A minibinder against a DUF4406 domain-containing protein from Eggerthellaceae

An arginine on one helix of this DUF4406 domain-containing protein offers a binder two kinds of chemistry: a hydrocarbon stem to lie against and a positive tip to pair with. It borders a largely helical site of nonpolar side chains mixed with polar and acidic ones.

Target sequence: MTRPVLYVSGPVTGMPDDNREAFEAAADELAACGYIVRIPHWDVRPGEKWPAAMRITLMAIIAQADGLAMLDGWERSEGAQLEAHVARSLMMPVKTVSQWAARMPAKRGRKTCK

Starting minibinder, 65 residues: MKKLTKAEGRALGEELIDLIVETYEKVPGGEDLTFSELENSPAFTKVMNPEMIAMLAALRRALYQ

This is the structural model for those sequences.
Amino acid sequence: MTRPVLYVSGPVTGMPDDNREAFEAAADELAACGYIVRIPHWDVRPGEKWPAAMRITLMAIIAQADGLAMLDGWERSEGAQLEAHVARSLMMPVKTVSQWAARMPAKRGRKTCK
Amino acid sequence: MKKLTKAEGRALGEELIDLIVETYEKVPGGEDLTFSELENSPAFTKVMNPEMIAMLAALRRALYQ
């Protein structure tokens, strides 16, 4: 069984360091649960304008993701809301990071996934 | 809908995504709307119609790895 690919979505614009620490922490947590995880910071260069960044992330979601993993605060982010809208239109699961983590059994020798 | 090559899928995807992003940015009165109002606006729902969704699904089938 192939491991699901999750794309992390959440507030970026206007956040310190484009919110990198929160995205990386979520990616580490979900990877420890056994998911393949991607974050927008790997595809979008720092300083990219919102329309160009959105084109990049939407293409990545459509082409690569099995689901969106939403960070805290995503409901207030226009980018994350648009990403979630497109994902839902394609019947792609949209869940919080903790909801994704709760669906995977703990691996031997690792912290329990919630 | 015909099967797409990866190159055709990327080109189509860039076109469709450009339209979605431009529509979101250019909804008349959009500065006064919440996201829920924008996504349900006539302009945006005209773009995110069943044919667009089918084309996005076809794009995904062409590119998904």
């Amino acid at each position: 069984m192939t491991r699901p690919v999750l794309y992390v979505s959440g507030p970026v614009t206007g956040m310190p360091d484009d919110n990198r620490e929160a995205f990386e922490a979520a990616a580490d947590e979900l990877a420890a649960c056994g998911y393949i995880v991607r974050i927008p910071h790997w595809d979008v260069r720092p300083g990219e304008k919102w329309p160009a960044a959105m084109r990049i992330t939407l293409m990545a979601i459509i082409a690569q993701a099995d689901g969106l993993a939403m960070l805290d605060g995503w409901e207030r982010s226009e980018g994350a809301q648009l990403e979630a809208h497109v994902a839902r239109s394609l019947m792609m699961p949209v869940k919080t990071v903790s909801q994704w983590a709760a669906r995977m059994p703990a691996k031997r020798g690792r912290k329990t996934c919630k | 809908m015909k099967k797409l090559t990866k190159a055709e899928g990327r080109a189509l995807g860039e076109e469709l995504i450009d339209l979605i992003v431009e529509t979101y940015e250019k909804v008349p009165g959009g500065e006064d709307l919440t996201f829920s109002e924008l996504e349900n606006s006539p302009a945006f729902t005209k773009v995110m119609n069943p044919e667009m969704i089918a084309m996005l699904a076809a794009l995904r089938r062409a590119l998904y790895q």

The structures and binding effects described here are computed estimates that await experimental confirmation. Each step mutates the reference, meaning the best design so far, and is judged against it.

Step 1. Here is what p.Val21Gln/p.Ile53Gln does to the starting binder: it sharply lowers predicted affinity. In the reference, binder Val21 rests against target Pro51 and Arg55, and binder Ile53 against target Ser89. The variant cannot be placed reliably on the target. Polar amides are probably poor substitutes at these nonpolar contacts, though either mutation could be responsible.

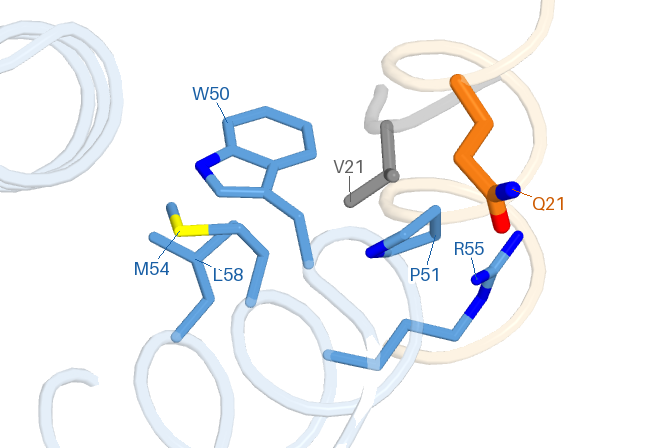
The p.Val21Gln mutation, overlaid on the reference pose, with the old side chain gray, the new one orange and target residues including Pro51 and Arg55 blue. Here and below, any dashes link polar atoms that lie close in one sampled model; only those that persist from model to model count as bonds in the text.

Step 2. In the p.Glu25Tyr variant, the modelled interaction with the target is preserved. Binder Glu25 touches target Pro51, and the tyrosine keeps that contact while reaching target Trp50. Binder Val21 also picks up target Met54. The added packing brings no clear advantage, and the reference stays.

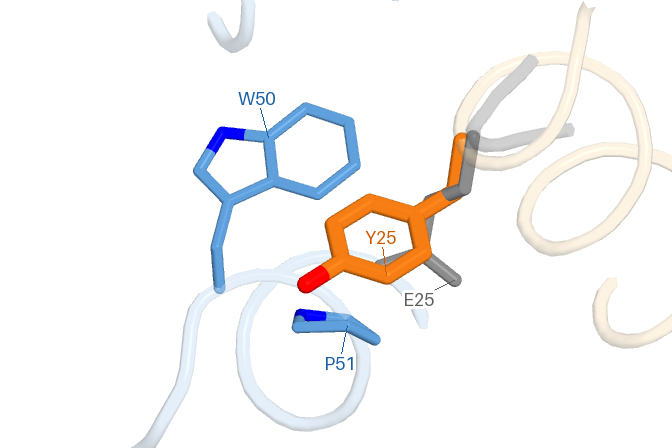
The p.Glu25Tyr mutation beside target Trp50 and Pro51.

Step 3. Binding with p.Ile17Leu/p.Leu63Pro is predicted to worsen greatly. Binder Ile17 nests among target Arg55, Leu58, Met59 and Ile62, while binder Leu63 meets target Ala63. No dependable complex emerges for the variant. Proline may disturb the fourth helix, and leucine's different branching may fit less well, but the effects are not separated.

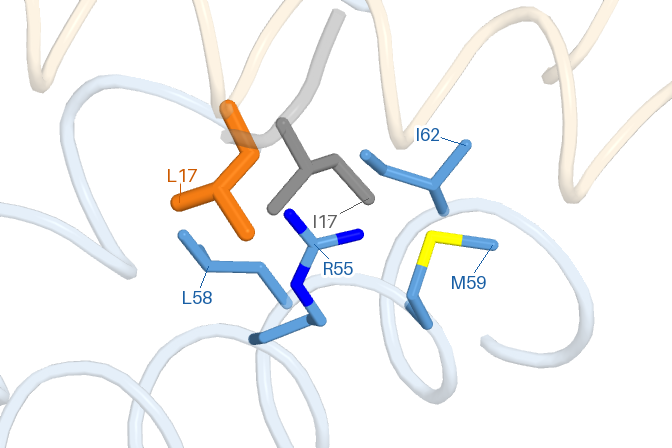
The p.Ile17Leu mutation among target Arg55, Leu58, Met59 and Ile62.

Step 4. Due to p.Ala57Leu/p.Arg60Ala, the computed interaction is severely undermined. Binder Ala57 only grazes target Leu90, whereas binder Arg60 lies against target Ile62 and hydrogen-bonds to the backbone of that residue and of target Ala65. The variant's position is uncertain. Alanine offers neither arginine's reach nor its hydrogen-bonding tip, which may matter, although the new leucine could also contribute.

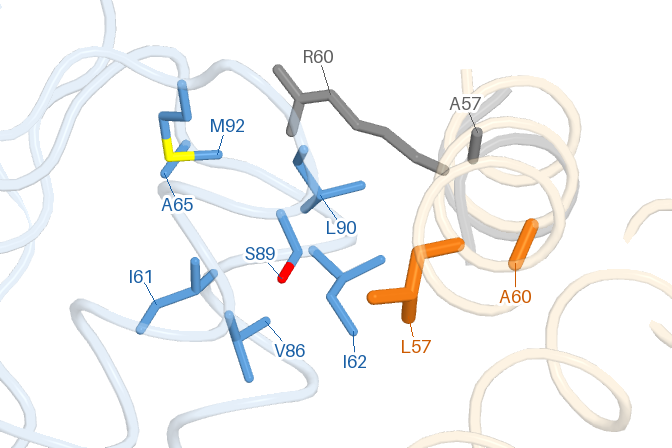
The p.Ala57Leu/p.Arg60Ala pair with target Ile62, Ala65 and Leu90.

Step 5. If the binder undergoes p.Gly13Gln/p.Leu56Phe, its complex is expected to form far less readily. Binder Gly13 sits just within reach of target Met59, and binder Leu56 lightly brushes target Ile62 and Leu90. Both replacements are larger, so crowding is plausible, but there is no trustworthy arrangement of the complex in which to check it.

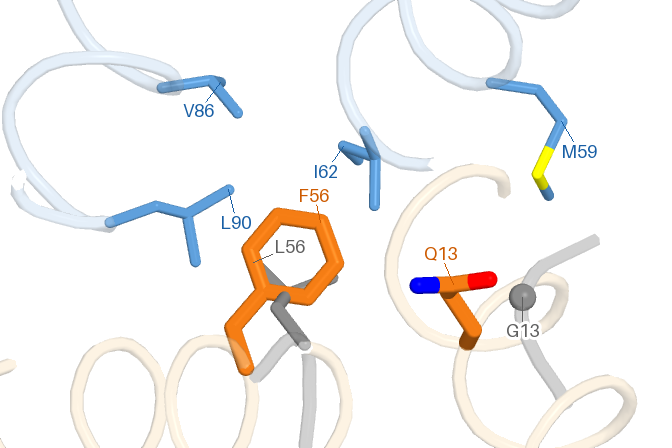
The p.Gly13Gln/p.Leu56Phe pair with target Met59, Ile62, Val86 and Leu90.

Step 6. Here is what p.Tyr64Arg does: it leaves predicted affinity about unchanged. Binder Tyr64 lies against target Gln64 and Asp66, hydrogen-bonding to the latter. The arginine instead makes a salt bridge with target Asp66 and hydrogen bonds to the target backbone at Gln64 and Ala65. The exchange appears to be an even one, and the starting design remains the reference.

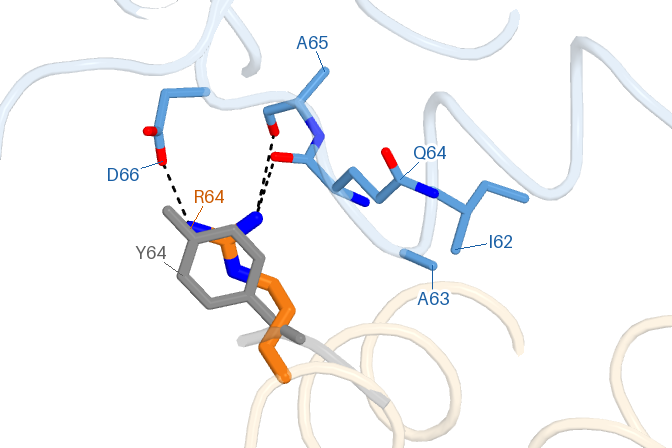
The p.Tyr64Arg mutation near target Gln64, Ala65 and Asp66.

Step 7. In the p.Asp18Met/p.Leu56Lys variant, the modelled interaction is greatly weakened. Binder Asp18 both touches and pairs its charge with target Arg55, a salt bridge that methionine cannot make. Lysine at binder position 56 would bring a charge near the nonpolar target residues Ile62 and Leu90. Either could explain why the variant finds no convincing fit.

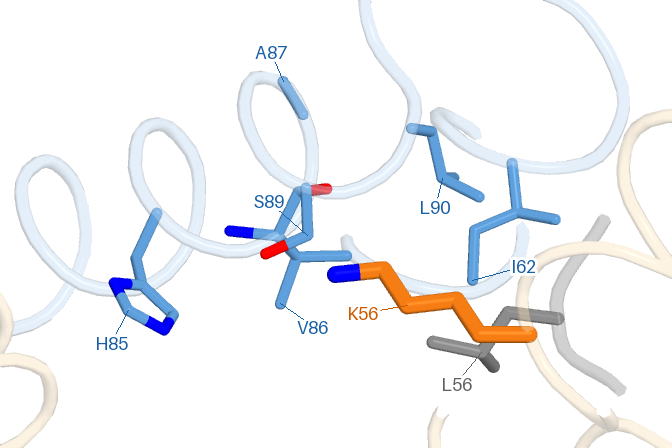
The p.Leu56Lys mutation, overlaid on the reference pose, with target Ile62, Val86 and Leu90.

Step 8. Binding with p.Met48Gln/p.Arg60Met worsens sharply in the prediction. Met48, in a binder loop, leans on target His85, and glutamine makes that position more polar. Methionine at binder position 60 gives up the arginine's hydrogen bonds to the target backbone. The new contacts cannot be read with confidence, and the loss belongs to the pair.

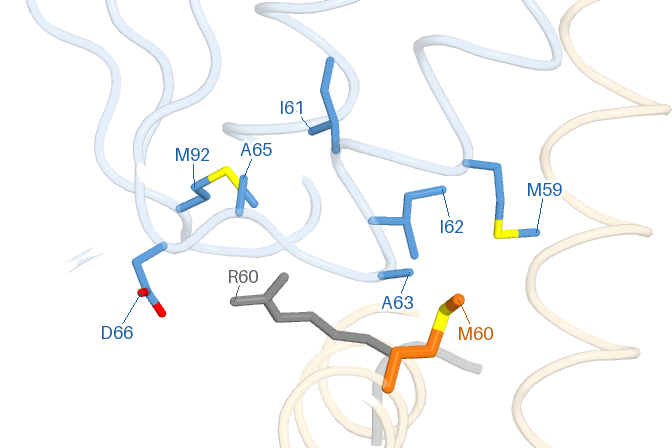
The p.Arg60Met mutation with target Ile61, Ile62 and Ala65.

Step 9. Due to p.Phe35Pro, the computed interaction is strongly reinforced. Phe35, in the binder's second helix, lies over target Gln81, Leu82 and His85. Proline keeps the Gln81 contact and otherwise meets a neighbouring stretch of the target: Arg76, Ser77 and Glu78. Elsewhere, binder Val21 gains target Met54, and binder Glu22 loses its salt bridge with target Arg55. The compact, rigid ring may let the second helix settle more comfortably against the target. This variant becomes the reference.

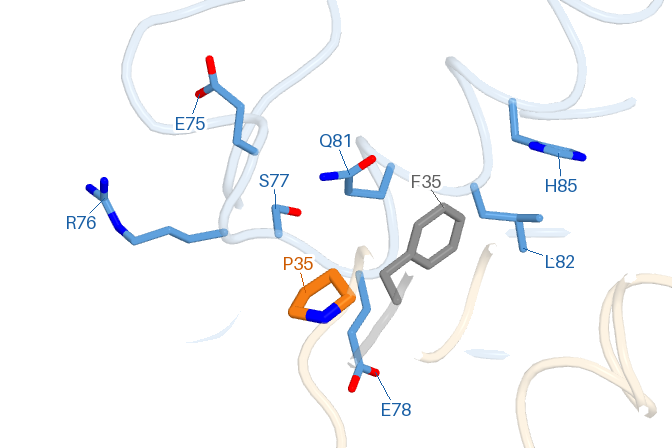
The p.Phe35Pro mutation with target Arg76, Ser77, Glu78, Gln81, Leu82 and His85.

Step 10. If the binder undergoes p.Ile20Glu/p.Tyr24Lys, its complex is predicted to form much less readily. Binder Tyr24 now spans target Trp50, Glu78 and Leu82, and binder Ile20 skims that same leucine. The variant has no well-defined placement. Although lysine could in principle pair with target Glu78, burying new charges in this mostly nonpolar patch is probably costly.

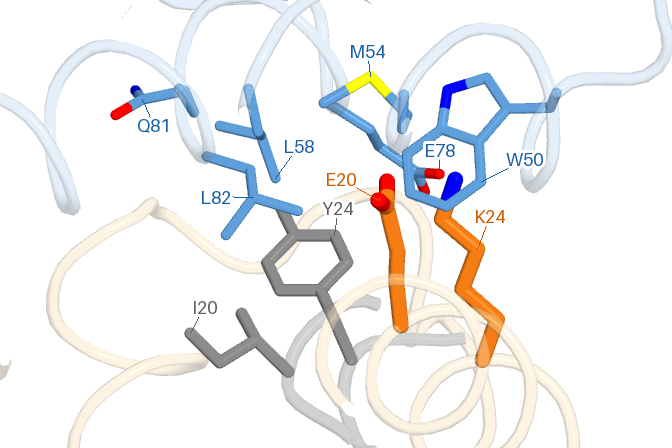
The p.Ile20Glu/p.Tyr24Lys pair, overlaid on the reference pose, with target Trp50, Glu78 and Leu82.

Step 11. Here is what p.Tyr24Met/p.Ser36Asn does: it lowers predicted affinity. Binder Met24 keeps target Leu82 but loses the tyrosine's contacts with target Trp50 and Glu78. Binder Ser36 grazes target Gln81, while the asparagine has no steady partner. Nearby, binder Ile20 closes on target Leu82, the backbone of binder Leu33 hydrogen-bonds to target Gln81, and binder Pro35 trades target Glu78 for Trp74. These adjustments seem not to repay the lost aromatic ring, though the asparagine may share the blame.

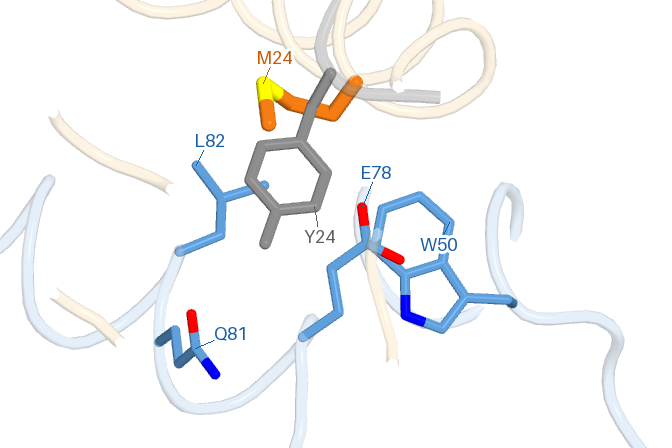
The p.Tyr24Met mutation with target Trp50, Glu78, Gln81 and Leu82.

Step 12. In the p.Leu38Lys/p.Tyr64Arg variant, the modelled interaction is strengthened. Binder Leu38 merely rests against target Glu78, whereas lysine forms a salt bridge with it. Binder Arg64 replaces the tyrosine's contacts with a salt bridge to target Asp66 and a hydrogen bond to the backbone of target Ala65. Since the arginine alone is neutral in step 6, the lysine may be the main contributor, but it is untested alone and the background differs. Both mutations are carried forward.

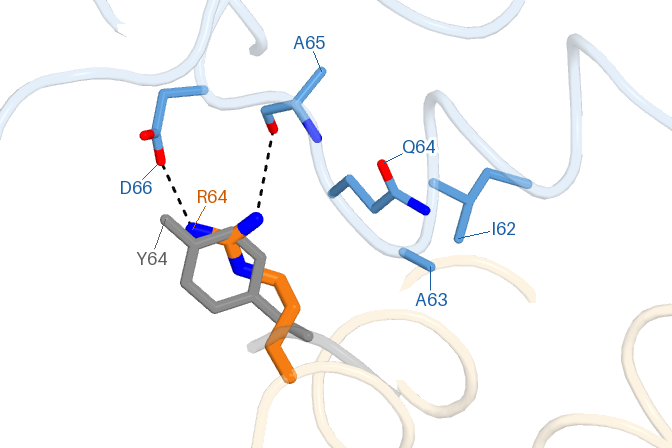
The p.Tyr64Arg mutation with target Ala63, Gln64, Ala65 and Asp66.

Step 13. Binding with p.Leu56Ile is predicted to hold. The binder's isoleucine sits more fully against target Ile62 and Leu90 than the leucine does, but binder Met48 loses touch with target His85. Gain and loss may cancel, and the reference keeps its leucine.

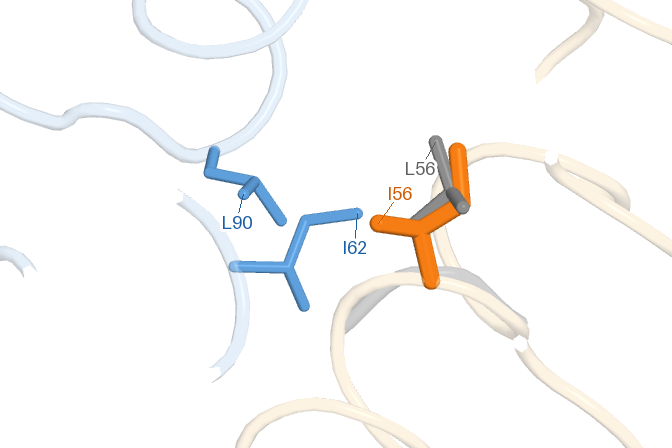
The p.Leu56Ile mutation beside target Ile62 and Leu90.

Step 14. Due to p.Ile17Glu/p.Tyr24Pro, the computed interaction is badly undermined. Glutamate puts a charge where binder Ile17 meets target Leu58, Met59 and Ile62, albeit with target Arg55 nearby. Proline removes the aromatic ring that covers target Trp50, Glu78 and Leu82, and may distort the binder's first helix. Both explanations are tentative, since the variant yields no credible complex.

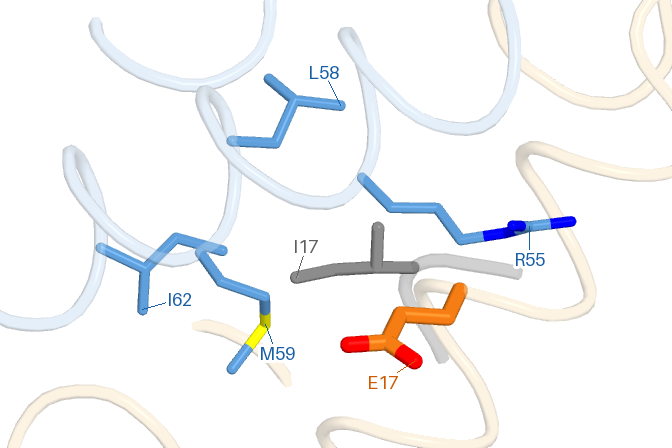
The p.Ile17Glu mutation among target Arg55, Leu58, Met59 and Ile62.

Step 15. If the binder undergoes p.Glu39Leu/p.Ala57Trp, its complex is expected to form more readily. Binder Glu39 touches and hydrogen-bonds to target His85; leucine gives up the bond but spreads across target Gln81, Leu82 and His85, the surface once covered by binder Phe35. Where binder Ala57 scarcely reaches target Leu90, tryptophan lies against both it and target Met91. Binder Tyr24 also gains a hydrogen bond to target Glu78, and binder Arg64 shifts its backbone partner from target Ala65 to Ala63. Broader nonpolar contact probably explains the gain, and the pair enters the reference together.

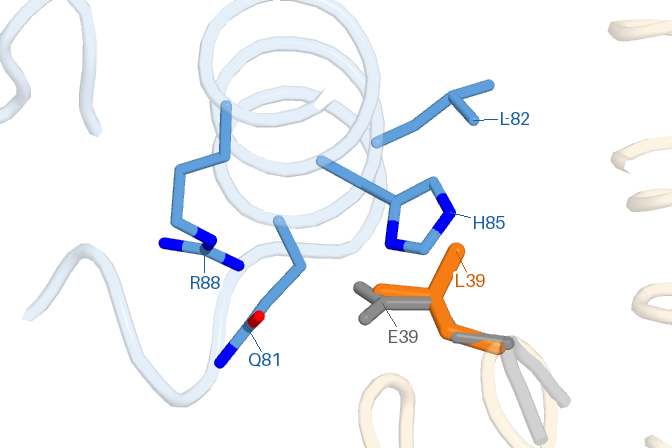
The p.Glu39Leu mutation with target Gln81, Leu82, His85 and Arg88.

Step 16. Here is what p.Leu39Val/p.Arg60Leu does: it keeps predicted affinity about the same. Binder Val39 retains only target His85. Binder Leu60 still touches target Ile62 but loses target Leu90 and the arginine's backbone hydrogen bonds, while binder Ile17 slips off target Ile62. In possible compensation, binder Pro35 regains target Arg76 and Ser77, and binder Arg64 bonds to the backbone of target Ile61. Binder Arg60 thus appears replaceable here, which cautions against blaming steps 4 and 8 on its loss alone. The reference stays.

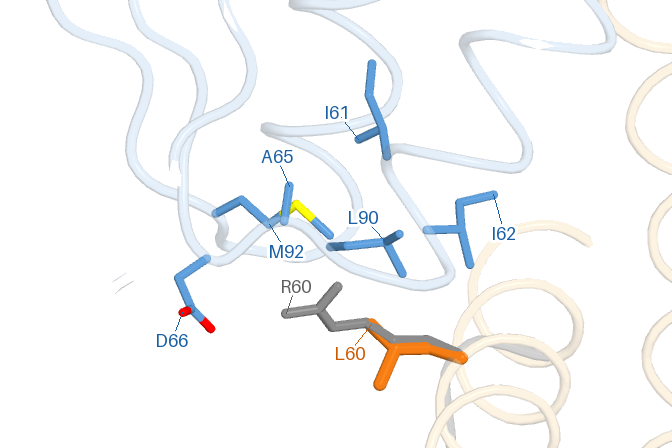
The p.Arg60Leu mutation with target Ile61, Ile62, Ala65 and Leu90.

The best design of the series is that of step 15. It carries p.Phe35Pro/p.Leu38Lys/p.Glu39Leu/p.Ala57Trp/p.Tyr64Arg, has a confidently modelled interface and is predicted to bind far better than the start.

Final sequence: MKKLTKAEGRALGEELIDLIVETYEKVPGGEDLTPSEKLNSPAFTKVMNPEMIAMLWALRRALRQ

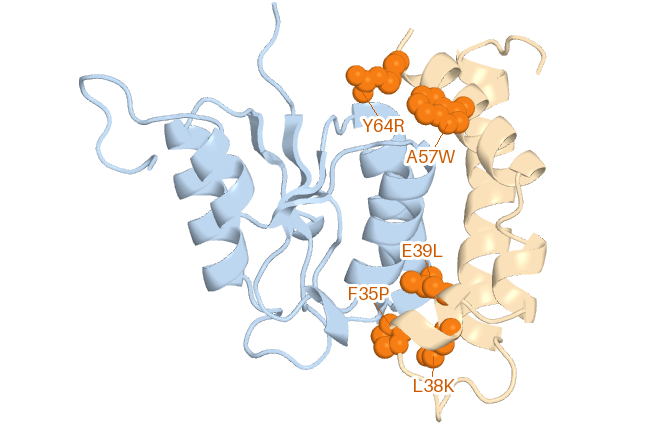
The whole final complex, with the target pale blue, the binder pale orange and the side chains that differ from the start as orange spheres.

The predictions favor a binder with a broad nonpolar face and complementary charges around it. On its first helix, Ile17, Val21 and an aromatic Tyr24 cover the target surface around Trp50, Pro51, Leu58 and Ile62, while binder Asp18 answers target Arg55. On the second helix, proline in place of phenylalanine at position 35 gives the only gain traced to a single mutation. The favored pairs add positive side chains at binder positions 38 and 64, opposite target Glu78 and Asp66, together with an aliphatic residue at 39 against target His85 and a tryptophan at 57 over target Leu90 and Met91. Binder Phe44, Met48, Ile53, Leu59 and Leu63 complete the nonpolar face, and there is some latitude at 25, 56 and 60.

The predictions disfavor polar or charged replacements on that face, proline at binder positions 24 and 63, and phenylalanine or lysine at 56. Each of these warnings comes from paired mutations, so it marks a risk without fixing the cost of any one residue.